The surface covered by this minibinder lies on eL30, a protein of the archaeal large ribosomal subunit, and spans loops, a strand and parts of two helices. All structures here were computed, and each mutation's effect was inferred from the modelled interface, not measured.

Target sequence: MVKTRSRKKGKRGGPEKSTLSTIPREIRRAVDTGKVVFGSRQGIDFAEKEGKAKLLVVSSNCPKDLKETVENNCKKSQTAFFEFTGTSVELGSLCGKPFLVAVLSVLDEGNSDILKVIGKK

Starting binder: PDREFVRLVREGAGELRTLKRLNRLSKRLFRERRRRGELSEEEIDAWEESIEFMDKEIRDEEKYQ

The starting binder had three helices. Its F5, S26, L29 and W47 gathered around the target's P98–F99 loop, while helix 3 ran past the target's F38, S40, P63 and L100. Each step mutated the best design so far, called the template.

## Step 1: positions 5 and 45

F5->W + D45->E was predicted to preserve affinity. In helix 1, W5 kept phenylalanine's contacts with the target's P98 and F99 and added S93. In helix 3, the longer E45 formed a salt bridge to the target's R41 and a hydrogen bond to Q42, while the binder's D2 lost P98. The new contacts brought no net gain, and the template stayed.

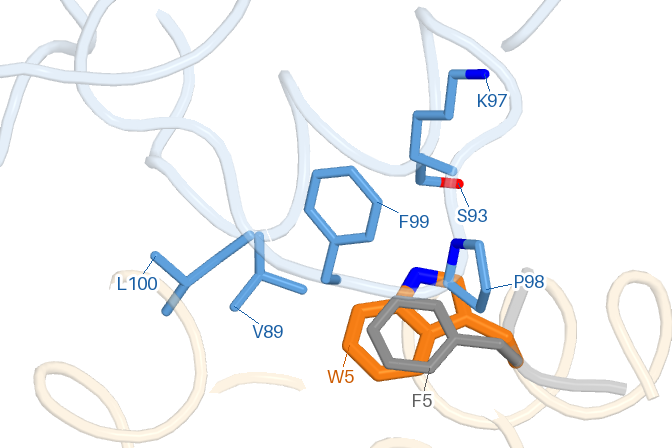
F5->W near the target's S93, P98 and F99, with the old side chain gray, the new one orange and target residues blue. Here and below, any dashes link polar atoms that lie close in one sampled model; the text counts only contacts that most of the models share.

## Step 2: positions 5, 22, 33 and 46

With F5->K + L22->V + R33->M + A46->K, binding was expected to weaken greatly. No reliable complex emerged. The binder's F5 and A46 had both rested against target aromatics, so lysine may have brought charge to a surface that could not compensate for it.

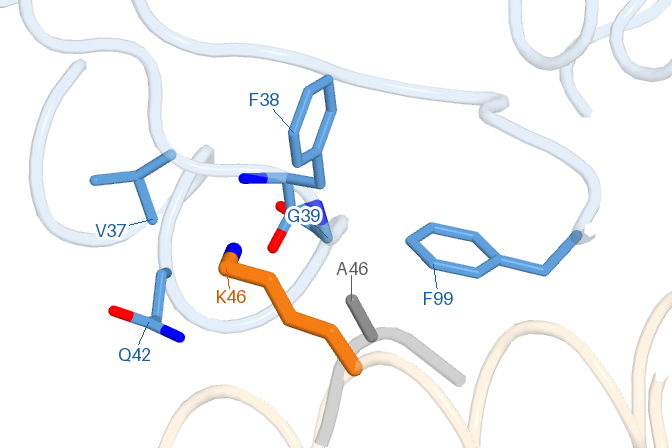
A46->K laid onto the template's pose, near the target's V37, F38 and F99.

## Step 3: positions 45, 50 and 53

Next to the template, D45->E + S50->A + F53->M was predicted to bind better. All three lie in helix 3. A50 gave up serine's hydrogen bond to the target's L100 backbone but stayed against F99 and L100. Flexible M53 kept the target's P63 and A102 and also reached L100, while E45 only grazed R41 and Q42. A better nonpolar fit is a plausible explanation, and this became the template.

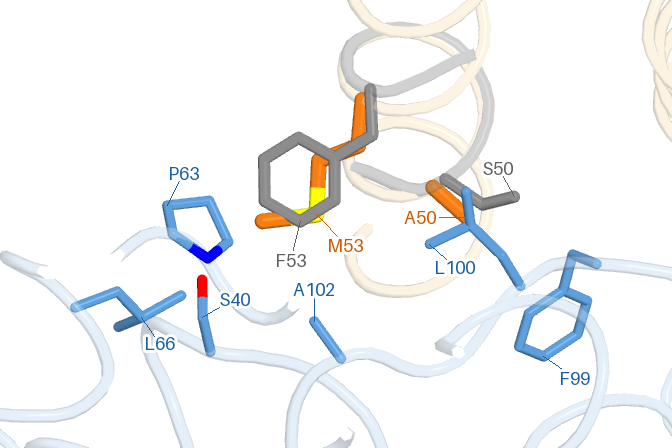
F53->M and S50->A beside the target's P63, F99, L100 and A102.

## Step 4: positions 9, 32 and 42

Versus the template, V9->R + E32->R + E42->R bound worse in the model. Positions 9 and 32 had no lasting target contact before or after, and R42 gained a hydrogen bond to the target's Q42. The contacts did not explain the decline, though added positive charge may suit this lysine-rich target poorly.

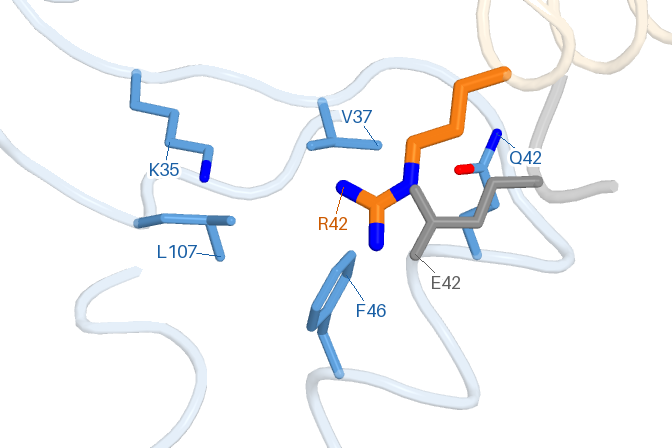
E42->R near the target's K35, V37 and Q42.

## Step 5: positions 45 and 53

E45->H + M53->L was predicted to lower affinity. H45 lost its light contact with the target's R41 and Q42, and L53 retained L100 but lost P63 and A102. The shorter, branched leucine apparently could not span that patch, and a new contact between the binder's V6 and the target's S93 did not compensate.

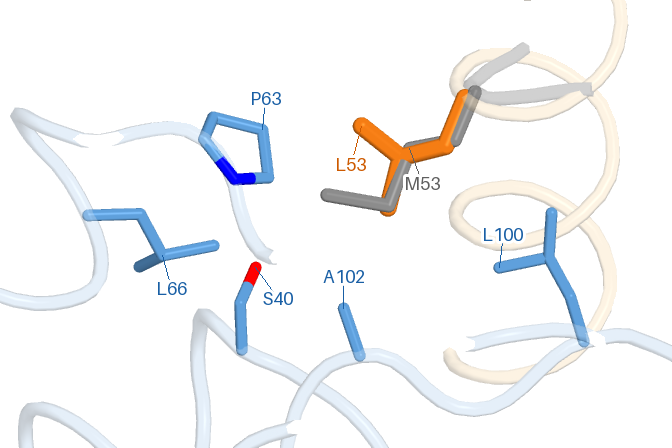
M53->L beside the target's P63, L100 and A102.

## Step 6: positions 9, 13 and 29

Introducing V9->R + A13->G + L29->F was expected to weaken binding sharply. The complex could not be modelled with confidence. Only L29, in helix 2, had steadily touched the target, at P98. Phenylalanine may have crowded that spot, or glycine may have loosened the loop after helix 1.

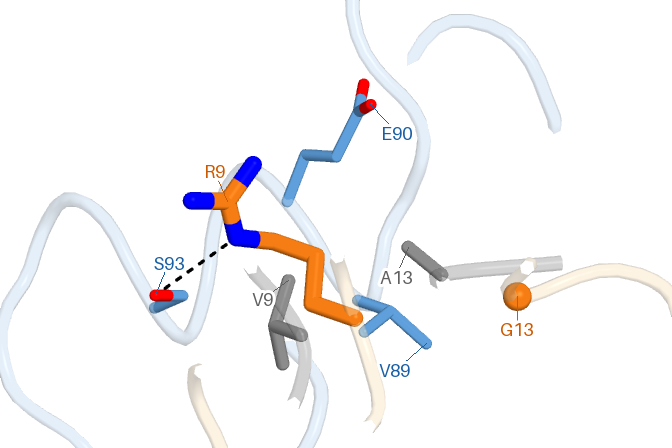
V9->R and A13->G near the target's V89, E90 and S93.

## Step 7: positions 5, 22, 33 and 46

Beside the template, F5->M + L22->W + R33->K + A46->Y was predicted to bind far worse. Its placement was uncertain. The binder's A46 had sat against the target's F38, and L22 had brushed V89, so large rings may not have fitted. Both tyrosine and lysine at 46 had now accompanied steep declines, suggesting limited room.

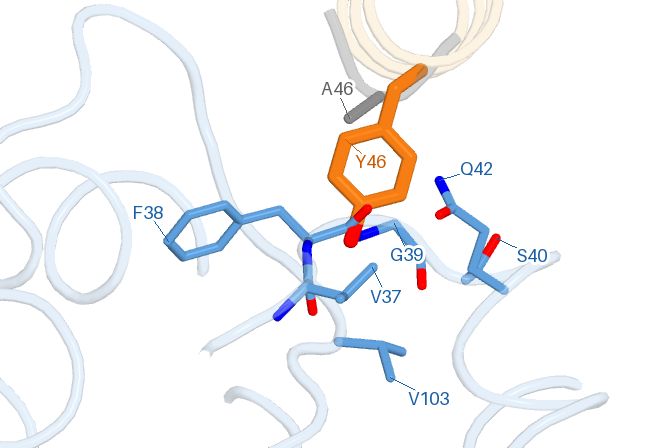
A46->Y laid onto the template's pose, near the target's V37, F38 and G39.

## Step 8: positions 6, 13, 42 and 47

Against the template, V6->L + A13->G + E42->T + W47->L showed far weaker predicted binding. No dependable pose was found. Positions 6 and 13 had been free of steady contact, and E42 was marginal. W47, however, had covered the target's P98 and F99, making loss of its broad ring the likeliest cause.

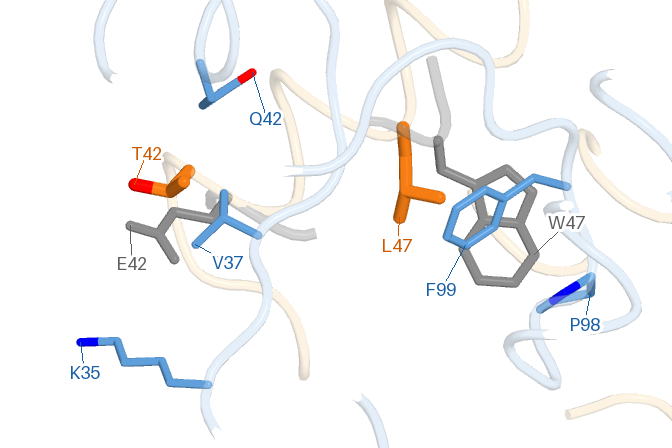
W47->L and E42->T near the target's K35, Q42, P98 and F99.

## Step 9: positions 2 and 50

D2->N + A50->E was modelled as strongly affinity-lowering. The binder had no convincing placement. D2 had made no steady contact, whereas A50 had nestled against the target's F99 and L100, where a long, charged glutamate would probably be both cramped and cut off from water.

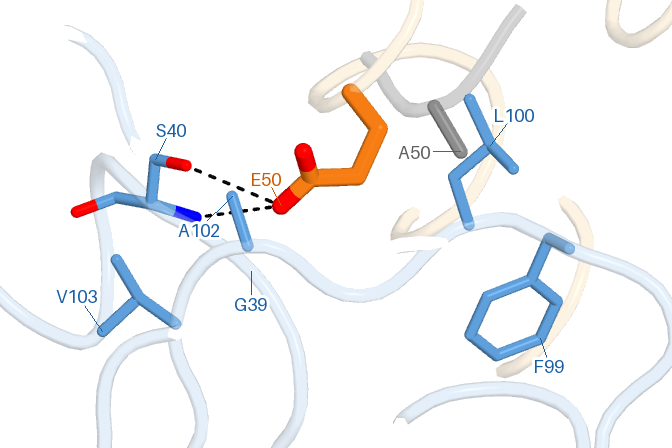
A50->E near the target's F99, L100 and A102.

## Step 10: positions 2, 42, 45 and 50

With D2->Q + E42->Q + E45->D + A50->L, binding was expected to fall steeply. Again the pose was unreliable. Of these positions only A50 had been in close contact, and the starting binder had tolerated D45. Since both nonpolar leucine and charged glutamate at 50 fared badly, size was probably the constraint.

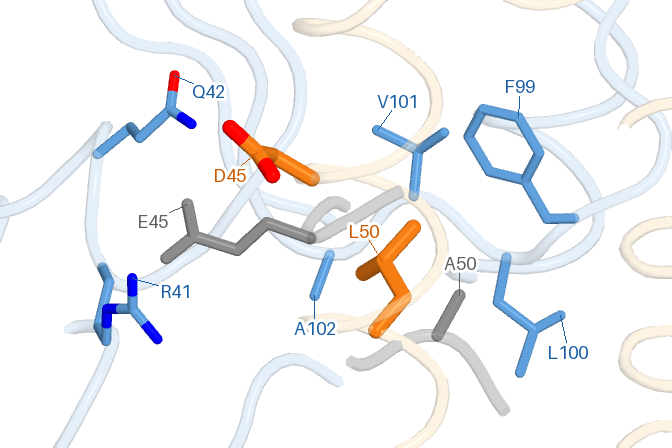
A50->L and E45->D near the target's R41, Q42, F99 and L100.

## Step 11: positions 5 and 57

Next to the template, F5->W + E57->L was predicted to bind better. Neither phenylalanine nor tryptophan at 5 held a steady contact here. L57, late in helix 3, still skimmed the target's N61 but no longer L100. Elsewhere, the binder's E45 gained a salt bridge to R41, so the benefit may have been indirect. Both mutations entered the template.

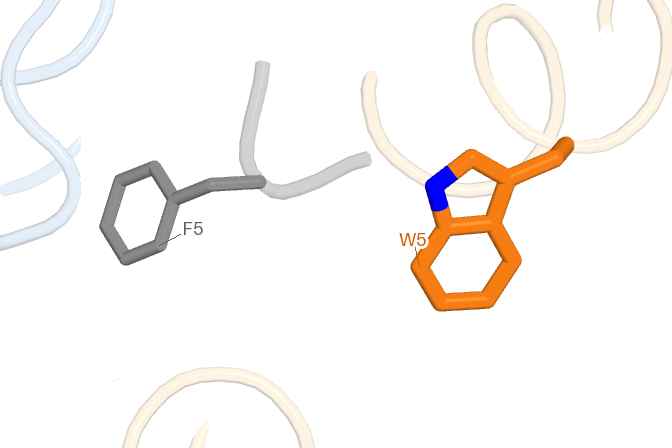
F5->W with the old binder laid onto the new pose, and no target residue close enough to be drawn.

## Step 12: positions 19, 26, 45 and 53

Versus the template, L19->K + S26->G + E45->K + M53->E bound far worse in the prediction. K19 lost a faint contact with the target's V89, G26 lost the hydrogen bond to the P98 backbone, and K45 lost the R41 salt bridge. E53 traded P63 and A102 for a hydrogen bond to S40, while the binder's E49 lost its bond to that serine's side chain and leaned against R41. Any of these losses could have contributed.

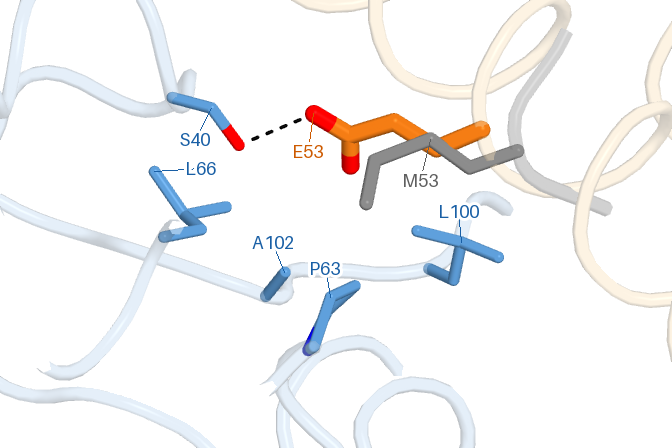
M53->E beside the target's S40, P63, L100 and A102.

## Step 13: positions 22, 45, 49 and 57

L22->M + E45->R + E49->L + L57->I was predicted to reduce affinity greatly. No trustworthy complex formed. Leucine at 49 could not reproduce glutamate's hydrogen bonds to the target's S40, and arginine at 45 would face the like charge of R41. Both seem likelier causes than the conservative changes at the peripheral positions 22 and 57.

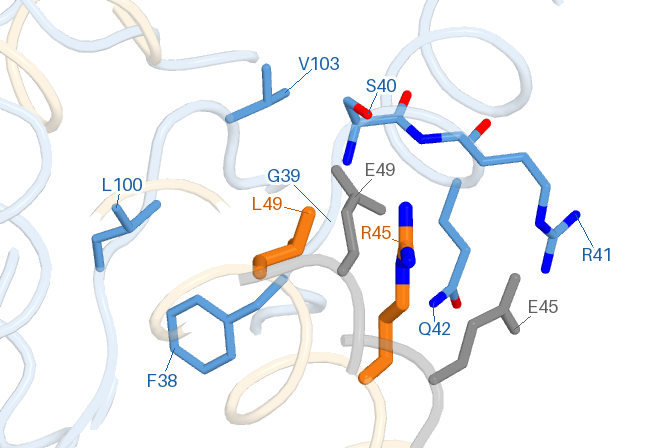
E49->L and E45->R laid onto the template's pose, near the target's G39, S40 and R41.

## Step 14: positions 2, 13, 18 and 54

Introducing D2->N + A13->P + T18->V + M54->L was expected to improve binding. P13, in the loop after helix 1, newly met the target's E90, and N2 brushed P98. V18 had no steady contact, and L54 kept L100. The binder's W5 now reached L100 and hydrogen-bonded to the V89 backbone, while L22 settled against V89. Proline may have stiffened the loop and helped seat helix 1. All four were carried forward.

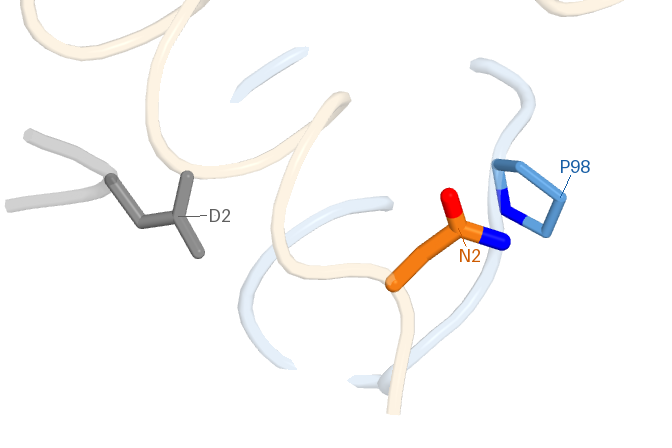
D2->N near the target's P98, with the old binder laid onto the new pose.

## Step 15: positions 1, 26, 29 and 45

Compared with the template, P1->I + S26->T + L29->M + E45->W was predicted to bind far worse. I1 stayed off the target, T26 kept the P98 backbone bond and added F99, and M29 still touched P98. W45 lay against R41 without a salt bridge, and W5 lost its bond to V89. Those polar losses may have outweighed the added packing.

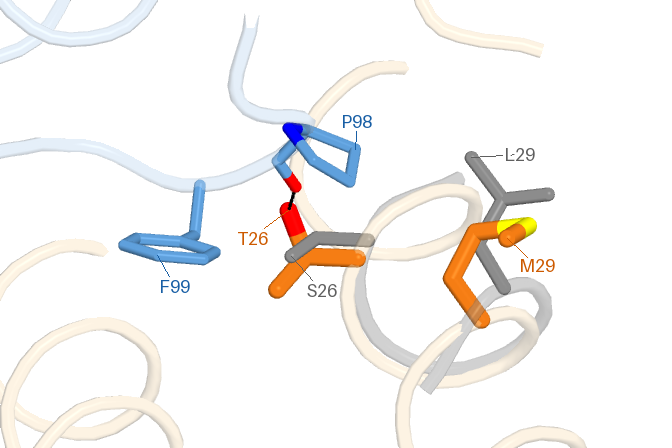
S26->T and L29->M beside the target's P98 and F99.

## Step 16: positions 22 and 49

Against the template, L22->F + E49->R gave far weaker modelled binding. Its pose was uncertain. Arginine could not accept hydrogen bonds from the target's S40 as glutamate had, and it brought positive charge near R41. Phenylalanine may also have crowded V89, where L22 had fitted.

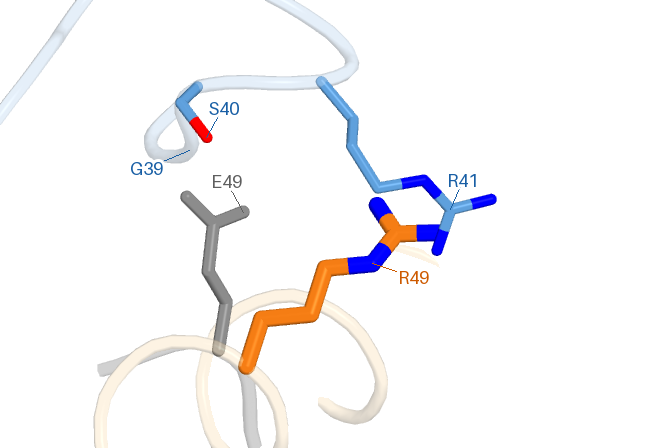
E49->R laid onto the template's pose, near the target's G39, S40 and R41.

## Step 17: positions 19 and 42

L19->A + E42->M was predicted to lower affinity sharply. M42 exchanged the template's salt bridge to the target's K35 for packing against V37 and Q42. A19 lost a slight contact with V89. Although P13 gained V89, W5 lost its V89 bond and L100 contact, and V9 left E90, suggesting that L19 had helped support helix 1.

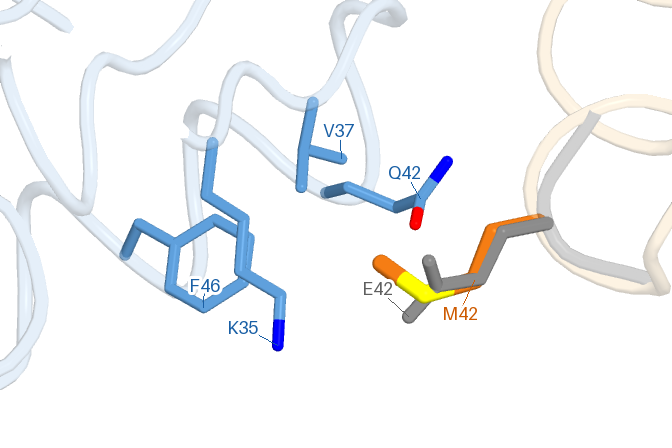
E42->M near the target's K35, V37 and Q42.

## What the predictions favor

The best design came from step 14. It had a confidently modelled interface and was predicted to bind far better than the start.

Final binder: PNREWVRLVREGPGELRVLKRLNRLSKRLFRERRRRGELSEEEIEAWEEAIEMLDKLIRDEEKYQ

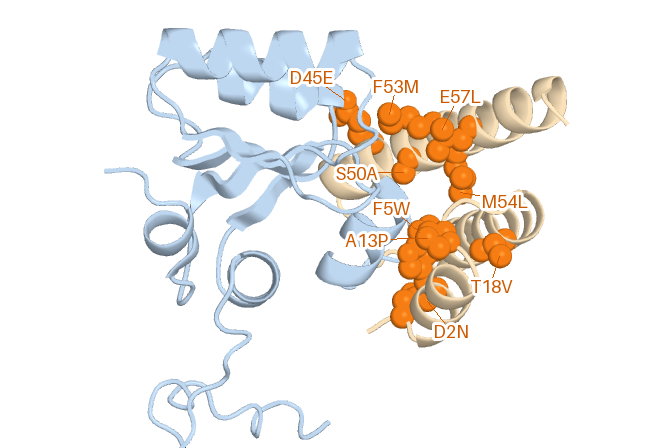
The final complex, with the target pale blue, the binder pale orange and side chains that differ from the start as orange spheres.

No mutation was tested alone, so individual preferences remain inferences. The predictions favored nonpolar cover for the target's P98–L100 loop, supplied by the binder's W5, L29, W47 and L54, with S26 hydrogen-bonding to the P98 backbone. They favored small residues at 46 and 50, against the target's F38, F99 and L100, and a long, flexible methionine at 53 spanning P63, L100 and A102.

Along the polar edge, the models favored glutamates: the binder's E49 for the target's S40, E45 for R41 and E42 for K35. At the target's V89 and E90, they favored W5's backbone hydrogen bond with V9, P13 and L22 close by, perhaps supported by L19.

The changes to avoid, on these predictions, were bulk at 46 or 50, a smaller side chain at 47, leucine or glutamate at 53, and positive or nonpolar replacements for the three glutamates.